Mutating a nanobody against Immunity protein 10

The target was Immunity protein 10 from Planctomycetia, and the sequence used may represent a single domain of it.

Target sequence: MRISFRATQSFSESDDEVVSAGVATGDDWDDAGGGYLIFARNADPSLPLEEWEQDGLHFEYKDQLYGDYGLVAACRLGSDRLSVNLSRPIDELAGVEGFDVALSIDDESYENLREGLLRIFQGTRASLTIE

Starting nanobody (VHH) sequence: QVQLVETGGGLVQAGGSLRLSCAASGNISNIRYTGWYRQAPGKQRELVAAINNGGSTNYADSVQGRFTISRDNAKNAVYLQMNSLTPEDTAVYFCNAALTWFRILNGKSPYWGQGTQVTVSS

In silico complex, binder last:
Amino acid sequence: MRISFRATQSFSESDDEVVSAGVATGDDWDDAGGGYLIFARNADPSLPLEEWEQDGLHFEYKDQLYGDYGLVAACRLGSDRLSVNLSRPIDELAGVEGFDVALSIDDESYENLREGLLRIFQGTRASLTIE
Amino acid sequence: QVQLVETGGGLVQAGGSLRLSCAASGNISNIRYTGWYRQAPGKQRELVAAINNGGSTNYADSVQGRFTISRDNAKNAVYLQMNSLTPEDTAVYFCNAALTWFRILNGKSPYWGQGTQVTVSS
Repeated sequence: MRISFRATQSFSESDDEVVSAGVATGDDWDDAGGGYLIFARNADPSLPLEEWEQDGLHFEYKDQLYGDYGLVAACRLGSDRLSVNLSRPIDELAGVEGFDVALSIDDESYENLREGLLRIFQGTRASLTIE
Repeated sequence: QVQLVETGGGLVQAGGSLRLSCAASGNISNIRYTGWYRQAPGKQRELVAAINNGGSTNYADSVQGRFTISRDNAKNAVYLQMNSLTPEDTAVYFCNAALTWFRILNGKSPYWGQGTQVTVSS
């Protein structure tokens, strides 16, 4: 099973602690009918990782409690879509293999998202493909 | 599980100061940002200030220059020093924490305290 939604927002944020990027259905992203995906990592990739941090790529869908490291096998970013294939099941989301997000965002938001994902995925075991 | 406990609220005269504390306990490994929100009667909750684990800060325009957020890593505590208080600062103040700035900025943190009342009389 794959979860699908339409994002009207994206973000790319960084400071000295965390780099994060993601997509959301808009102001309703945390409501029952909304959705979002967030990718995050330490801003300094040279810092030692704890065992539970794996390759450093944190991924979450809709609830930080469903988030974890090591969940992403592949991410594909096209001009109007973002897809994610999971490397392993999320315990709270039985049967979910990945996500397909339609993007309704402007060019600046798209470029910021693209740049954020490239930085976050660098050096991780997950693949990122820009189409 | 994470618990956040606020202390330091109370009644203060306009022009006065208060210092709020937020102590975090439990499994804090997925907390990289801690912030303060406030909610006045009949108003939406609004971000006041936030700090990351490295000490970088962010402030709402309405409190910039009057409020200072800080942290004590040894105590797993975050503080909000509130100076030059006015009646418009009257609200319940909530500590909150998350892994990402996006969650703090949007008020969608997974961890929240129960809130502490601040009342500024004229």

The site on the target spread across strands, neighbouring loops and a little helix. It combined nonpolar and aromatic side chains, including Phe11, Val18, Trp29, Tyr36, Ile38, Trp52 and Leu65, with many acidic ones, including Glu13, Asp15, Asp16, Glu17, Asp30, Glu53 and Glu60. The nanobody met it with its binding loops: CDR1 and CDR2 lay around the target's Asp15 to Val18 stretch, with CDR1 also reaching the helix, while CDR3 extended across the strands. All structures and binding effects described here were predicted by computation, and none was measured in an experiment.

The first variant, Arg103Ser in CDR3, came out far ahead of the starting design in the prediction. The arginine had formed a salt bridge with target Glu60, donated a hydrogen bond to Tyr36 and rested against Gln64, whereas the serine only grazed target Ile38 and Glu60. Next door, however, binder Phe102 gained packing against target Tyr36. The long arginine may have obstructed that aromatic contact, or cost more to immobilize and strip of water than its polar bonds repaid. Ser103 was carried forward.

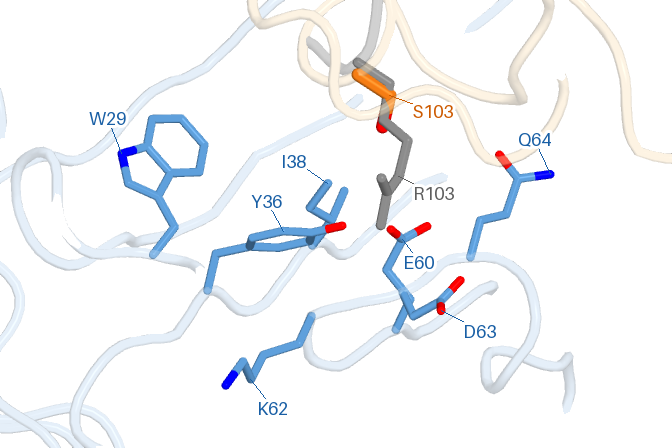
Arg103Ser is shown near target Tyr36, Ile38, Glu60 and Gln64, with the old side chain gray, the new one orange and the target's residues blue. Throughout, dashed lines are the polar contacts of just the one model drawn; the text goes by what most predictions agree on, which may be fewer bonds.

Pro110Gly, further along CDR3, was predicted to bind worse than the best design so far. Proline had lain against target Gln64 and Leu65. Glycine instead made a backbone hydrogen bond to target Asp63, and new hydrogen bonds linked binder Ser103 to target Glu60 and binder Ser109 to target Tyr36 and the Gln64 backbone. These apparently did not make up for the proline ring, which both supplies nonpolar surface and stiffens a loop. Proline stayed.

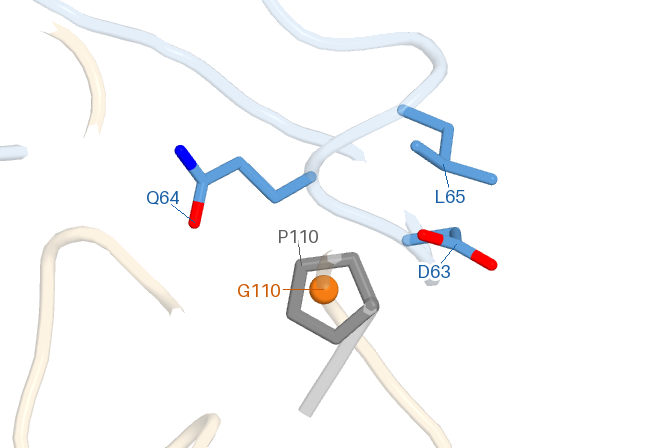
Pro110Gly is shown beside target Asp63, Gln64 and Leu65.

In CDR1, Arg32Asn was expected to reduce affinity greatly. Arginine had touched target Val18, hydrogen-bonded to Asn42 and paired its charge with Glu53. Asparagine kept only the Val18 contact, and binder Asn53 also lost its packing on target Glu17. The shorter, neutral side chain probably lacked the reach and charge to link these parts of the site, and it was not kept.

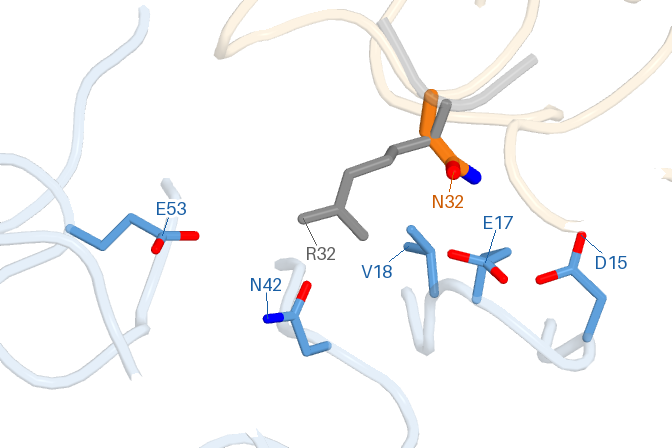
Arg32Asn appears among target Glu17, Val18, Asn42 and Glu53.

The neighbouring mutation Tyr33Phe was inferior by the score. Phenylalanine still sat against target Asp15 and Val18, but without the tyrosine hydroxyl it could not hydrogen-bond to Asp15. Because the two side chains differ only in that group, the comparison suggested fairly directly that the bond was useful. Tyrosine was retained.

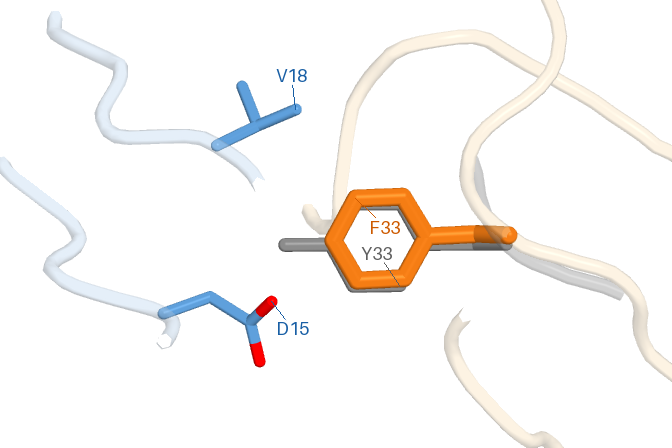
Tyr33Phe is drawn with target Asp15 and Val18.

With Trp101His in CDR3, the design fell far behind in the prediction. Tryptophan had packed against target Glu13, which the smaller histidine scarcely reached. Binder Phe102 lost its contact with target Tyr36, although binder Asn30 gained one with target Trp52. The large indole ring may have helped to position the adjacent loop as well as covering Glu13. The mutation was dropped.

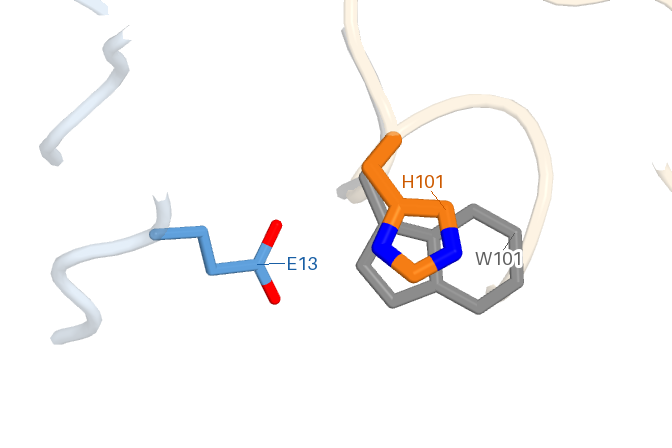
Trp101His is shown next to target Glu13.

Ser103Ala was predicted to bind worse than the best design so far. Serine's light touch on target Ile38 and Glu60 disappeared, leaving alanine with no persistent partner. Taken with the earlier arginine comparison, this suggested that small size was only part of the preference here, and that a hydroxyl suited the surroundings of the acidic Glu60. Serine remained.

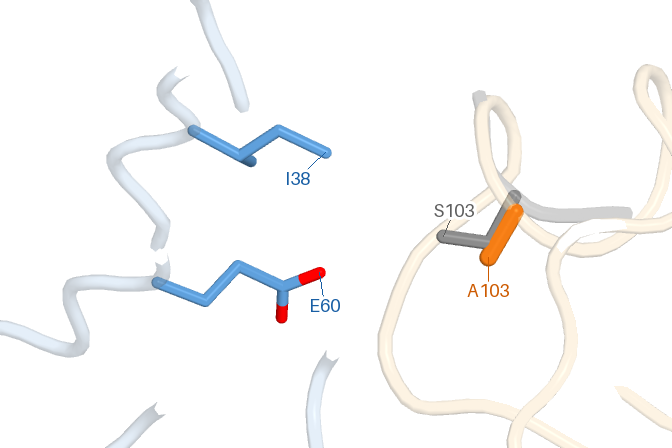
Ser103Ala appears with target Ile38 and Glu60.

Leu99Arg, near the start of CDR3, was expected to hurt binding considerably. Like leucine, arginine packed against target His58 and made a backbone hydrogen bond to Gln64, and it added a hydrogen bond to target Tyr69. Elsewhere, binder Asn30 gained contact with target Trp52, but both Asn30 and binder Pro110 lost their hold on target Gln64. Fitting a long, charged side chain here seemed to disturb the neighbours, so leucine stayed.

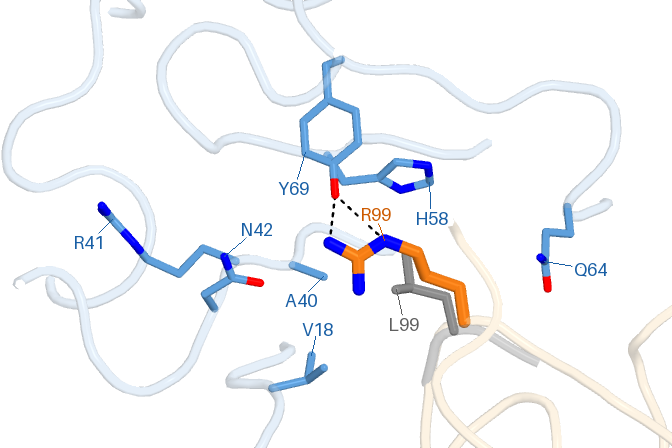
Leu99Arg is drawn among target residues including Ala40, His58, Gln64 and Tyr69.

Phe102Leu, in the middle of CDR3, was far inferior by the score and was discarded. Phenylalanine had nestled among target Phe11, Trp29, Tyr36 and Ile38. The leucine variant could not be placed reliably on the target, so its contacts were unknown. A plausible reading was that this largely aromatic patch needed a broad, flat ring, and that hydrophobicity alone was insufficient.

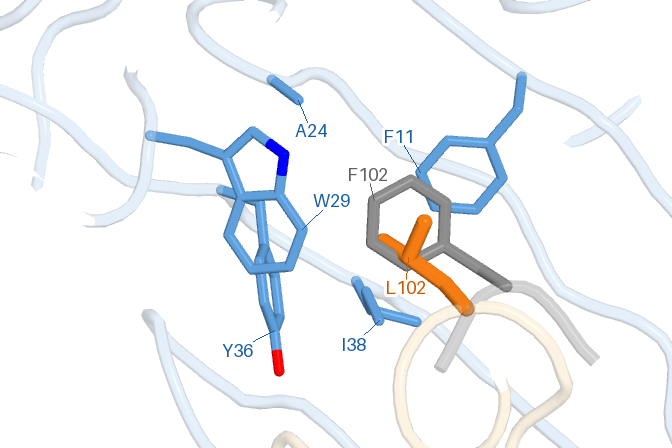
Phe102Leu is shown with target Phe11, Trp29, Tyr36 and Ile38.

Leu99Gln came out far behind the best design so far in the prediction. No dependable binding arrangement emerged to compare with leucine's contacts at target His58 and Gln64. Glutamine is uncharged and closer to leucine in size than arginine is, so the two variants together pointed to a preference for a compact, nonpolar side chain. Leucine was again retained.

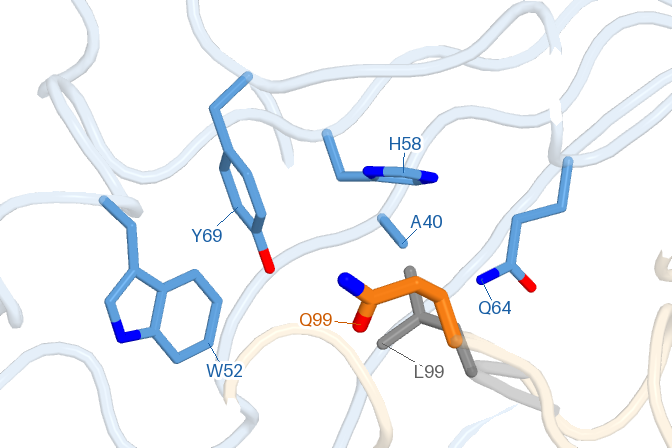
Leu99Gln appears near target Ala40, His58, Gln64 and Tyr69.

Back in CDR1, Arg32Phe was predicted to bind much worse. The position of the variant on the target was too uncertain for its contacts to be read. A phenyl ring could in principle cover target Val18, but it has no means of replacing arginine's hydrogen bond to Asn42 or salt bridge to Glu53, which may explain the loss. It was not adopted.

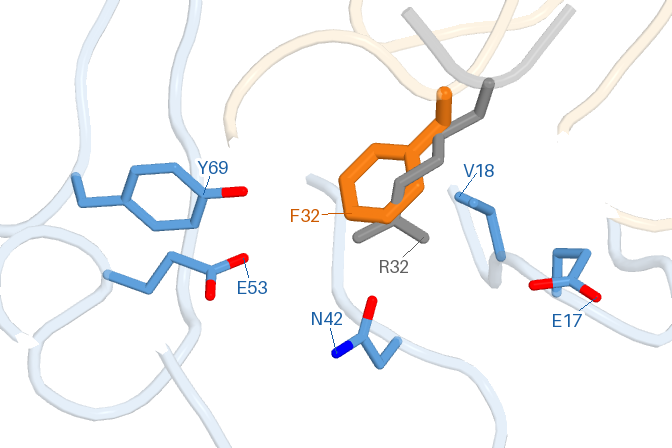
Arg32Phe is drawn beside target Glu17, Val18, Asn42 and Glu53.

Phe102Arg in CDR3 was expected to reduce affinity sharply, and it yielded no trustworthy model of the complex. Burying a charge where phenylalanine had met target Phe11, Trp29, Tyr36 and Ile38 would probably be costly. As with leucine, the aromatic ring was also gone, which strengthened the case that this patch favored it. Phenylalanine stayed.

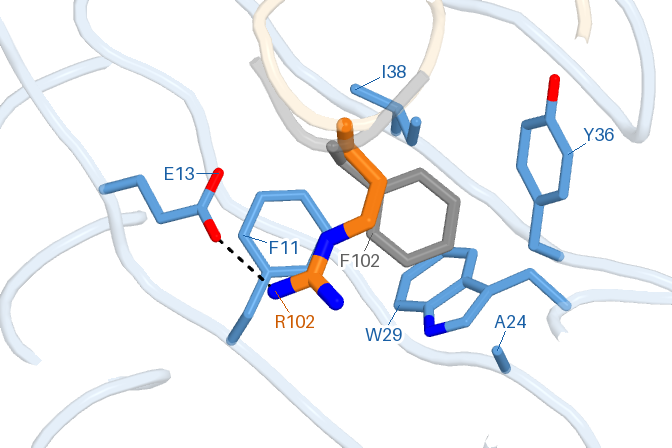
Phe102Arg is shown among target Phe11, Glu13, Trp29, Tyr36 and Ile38.

Arg32Tyr in CDR1 was far inferior by the score, and its placement on the target was likewise unresolved. Tyrosine can donate a hydrogen bond, as arginine had to target Asn42, but it cannot form the salt bridge with Glu53. Asparagine, phenylalanine and tyrosine all lacked a positive charge on a long, flexible arm, the likeliest common cause of their results. Arginine was kept.

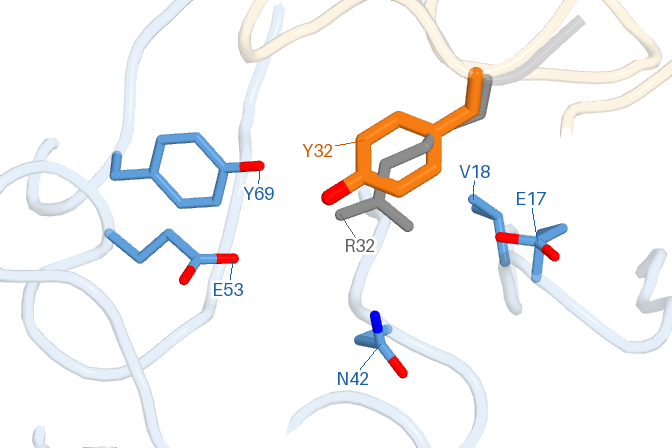
Arg32Tyr appears with target Glu17, Val18, Asn42 and Glu53.

Leu105Arg in CDR3 was predicted to bind better than the best design so far. Leucine had made no lasting contact with the target, whereas arginine formed a salt bridge with target Glu13. The gain probably came from reaching an available acidic group without giving up an existing contact. Arg105 was carried forward alongside Ser103.

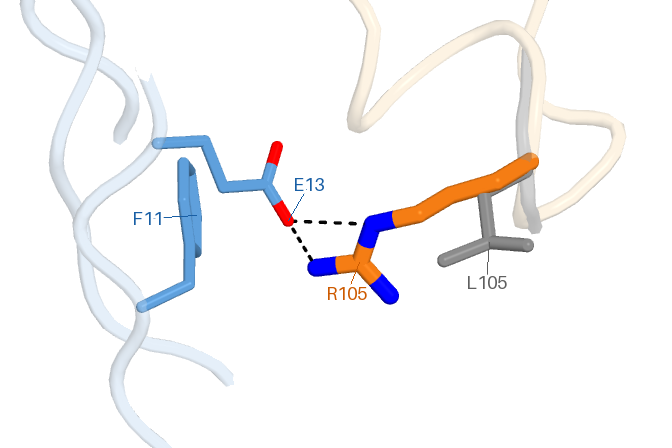
Leu105Arg is drawn near target Phe11 and Glu13.

Ser29Arg in CDR1 came out ahead in the prediction. Both serine and arginine lay against target Trp52, so the contacts did not explain the difference. Arginine can interact favorably with an aromatic face and would complement an acidic site, but either explanation was conjecture. Arg29 joined Ser103 and Arg105 in the best design so far.

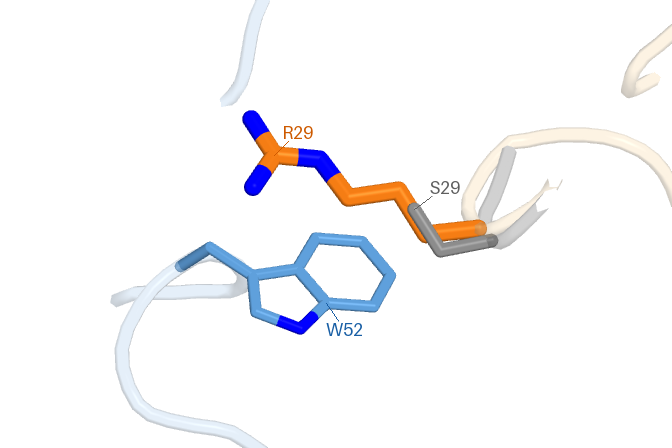
Ser29Arg is shown beside target Trp52.

Lys108Arg in CDR3 came out about level in the prediction. Arginine preserved lysine's packing against target Trp29 and Tyr36 and its salt bridge with Asp30, and it added hydrogen bonds to target Tyr36 and the Lys62 backbone. Such bonds replace ones made with water, which may be why they brought no clear benefit. Lysine was left in place.

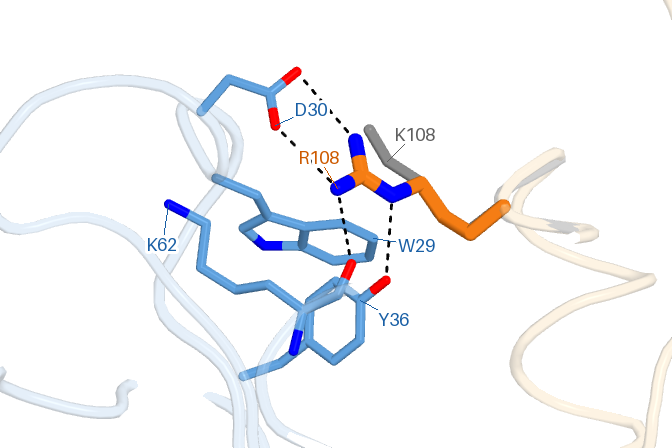
Lys108Arg appears among target Trp29, Asp30, Tyr36 and Lys62.

Pro110Lys in CDR3 was expected to hurt binding greatly and was set aside. Lysine kept proline's contact with target Leu65 but not with Gln64. Binder Asn30 also lost its backbone hydrogen bond to target Gln64, and binder Tyr111 came away from target Leu65. Together with the glycine result, this suggested that the compact, rigid ring helped to seat the nanobody against this target loop.

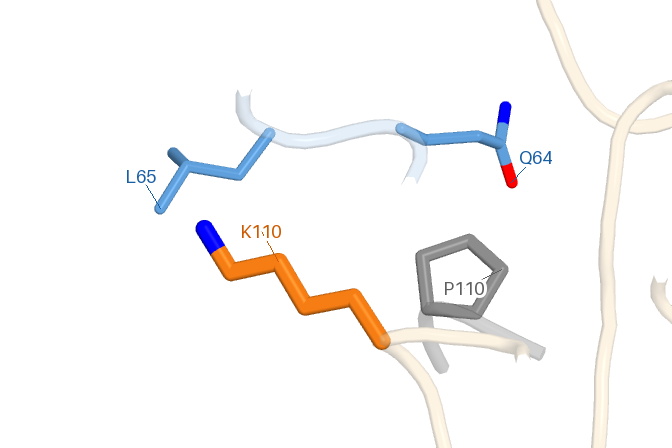
Pro110Lys is drawn with target Gln64 and Leu65.

The best design overall was Ser29Arg + Arg103Ser + Leu105Arg. It was predicted to bind far better than the starting nanobody, and its interface was modelled with confidence.

Final sequence: QVQLVETGGGLVQAGGSLRLSCAASGNIRNIRYTGWYRQAPGKQRELVAAINNGGSTNYADSVQGRFTISRDNAKNAVYLQMNSLTPEDTAVYFCNAALTWFSIRNGKSPYWGQGTQVTVSS

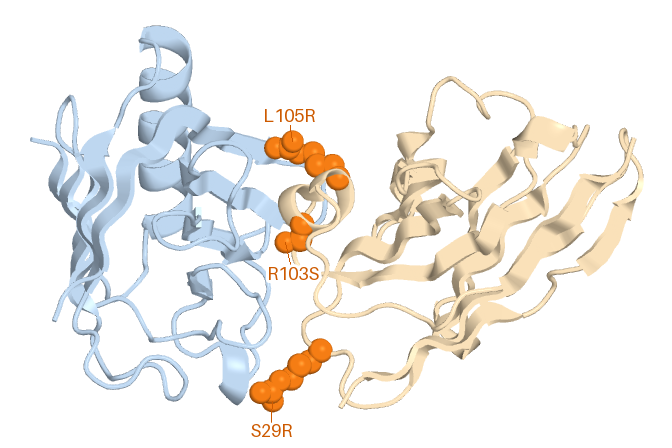
The whole final complex is shown with the target pale blue, the binder pale orange and the side chains from Ser29Arg + Arg103Ser + Leu105Arg as orange spheres.

For this target, the predictions favored a CDR3 with well-fitted nonpolar side chains: the ring of Phe102 among target Phe11, Trp29, Tyr36 and Ile38, Leu99 against target His58, and Pro110 against target Gln64 and Leu65. They preferred a small, polar serine at binder position 103. They also preferred tryptophan to histidine at 101, although its packing on target Glu13 was no longer evident in the final model.

Around that core, the predictions favored positive charges and hydrogen-bonding groups matched to the target's acids. Binder Arg32 paired with target Glu17 and Glu53, Arg105 with target Glu13, and either lysine or arginine at 108 with target Asp30. The hydroxyl of binder Tyr33 engaged target Asp15, and arginine was preferred to serine at binder position 29, beside target Trp52. CDR2 held the target's Asp15 to Glu17 loop, but its preferences went untested. The changes to avoid, by these predictions, were neutralizing Arg32, shrinking Trp101, replacing Phe102 or Pro110, putting a polar side chain at 99, and removing the hydroxyl at 33 or 103. Added charge or hydrogen bonds were not expected to help when they came at the expense of the core packing.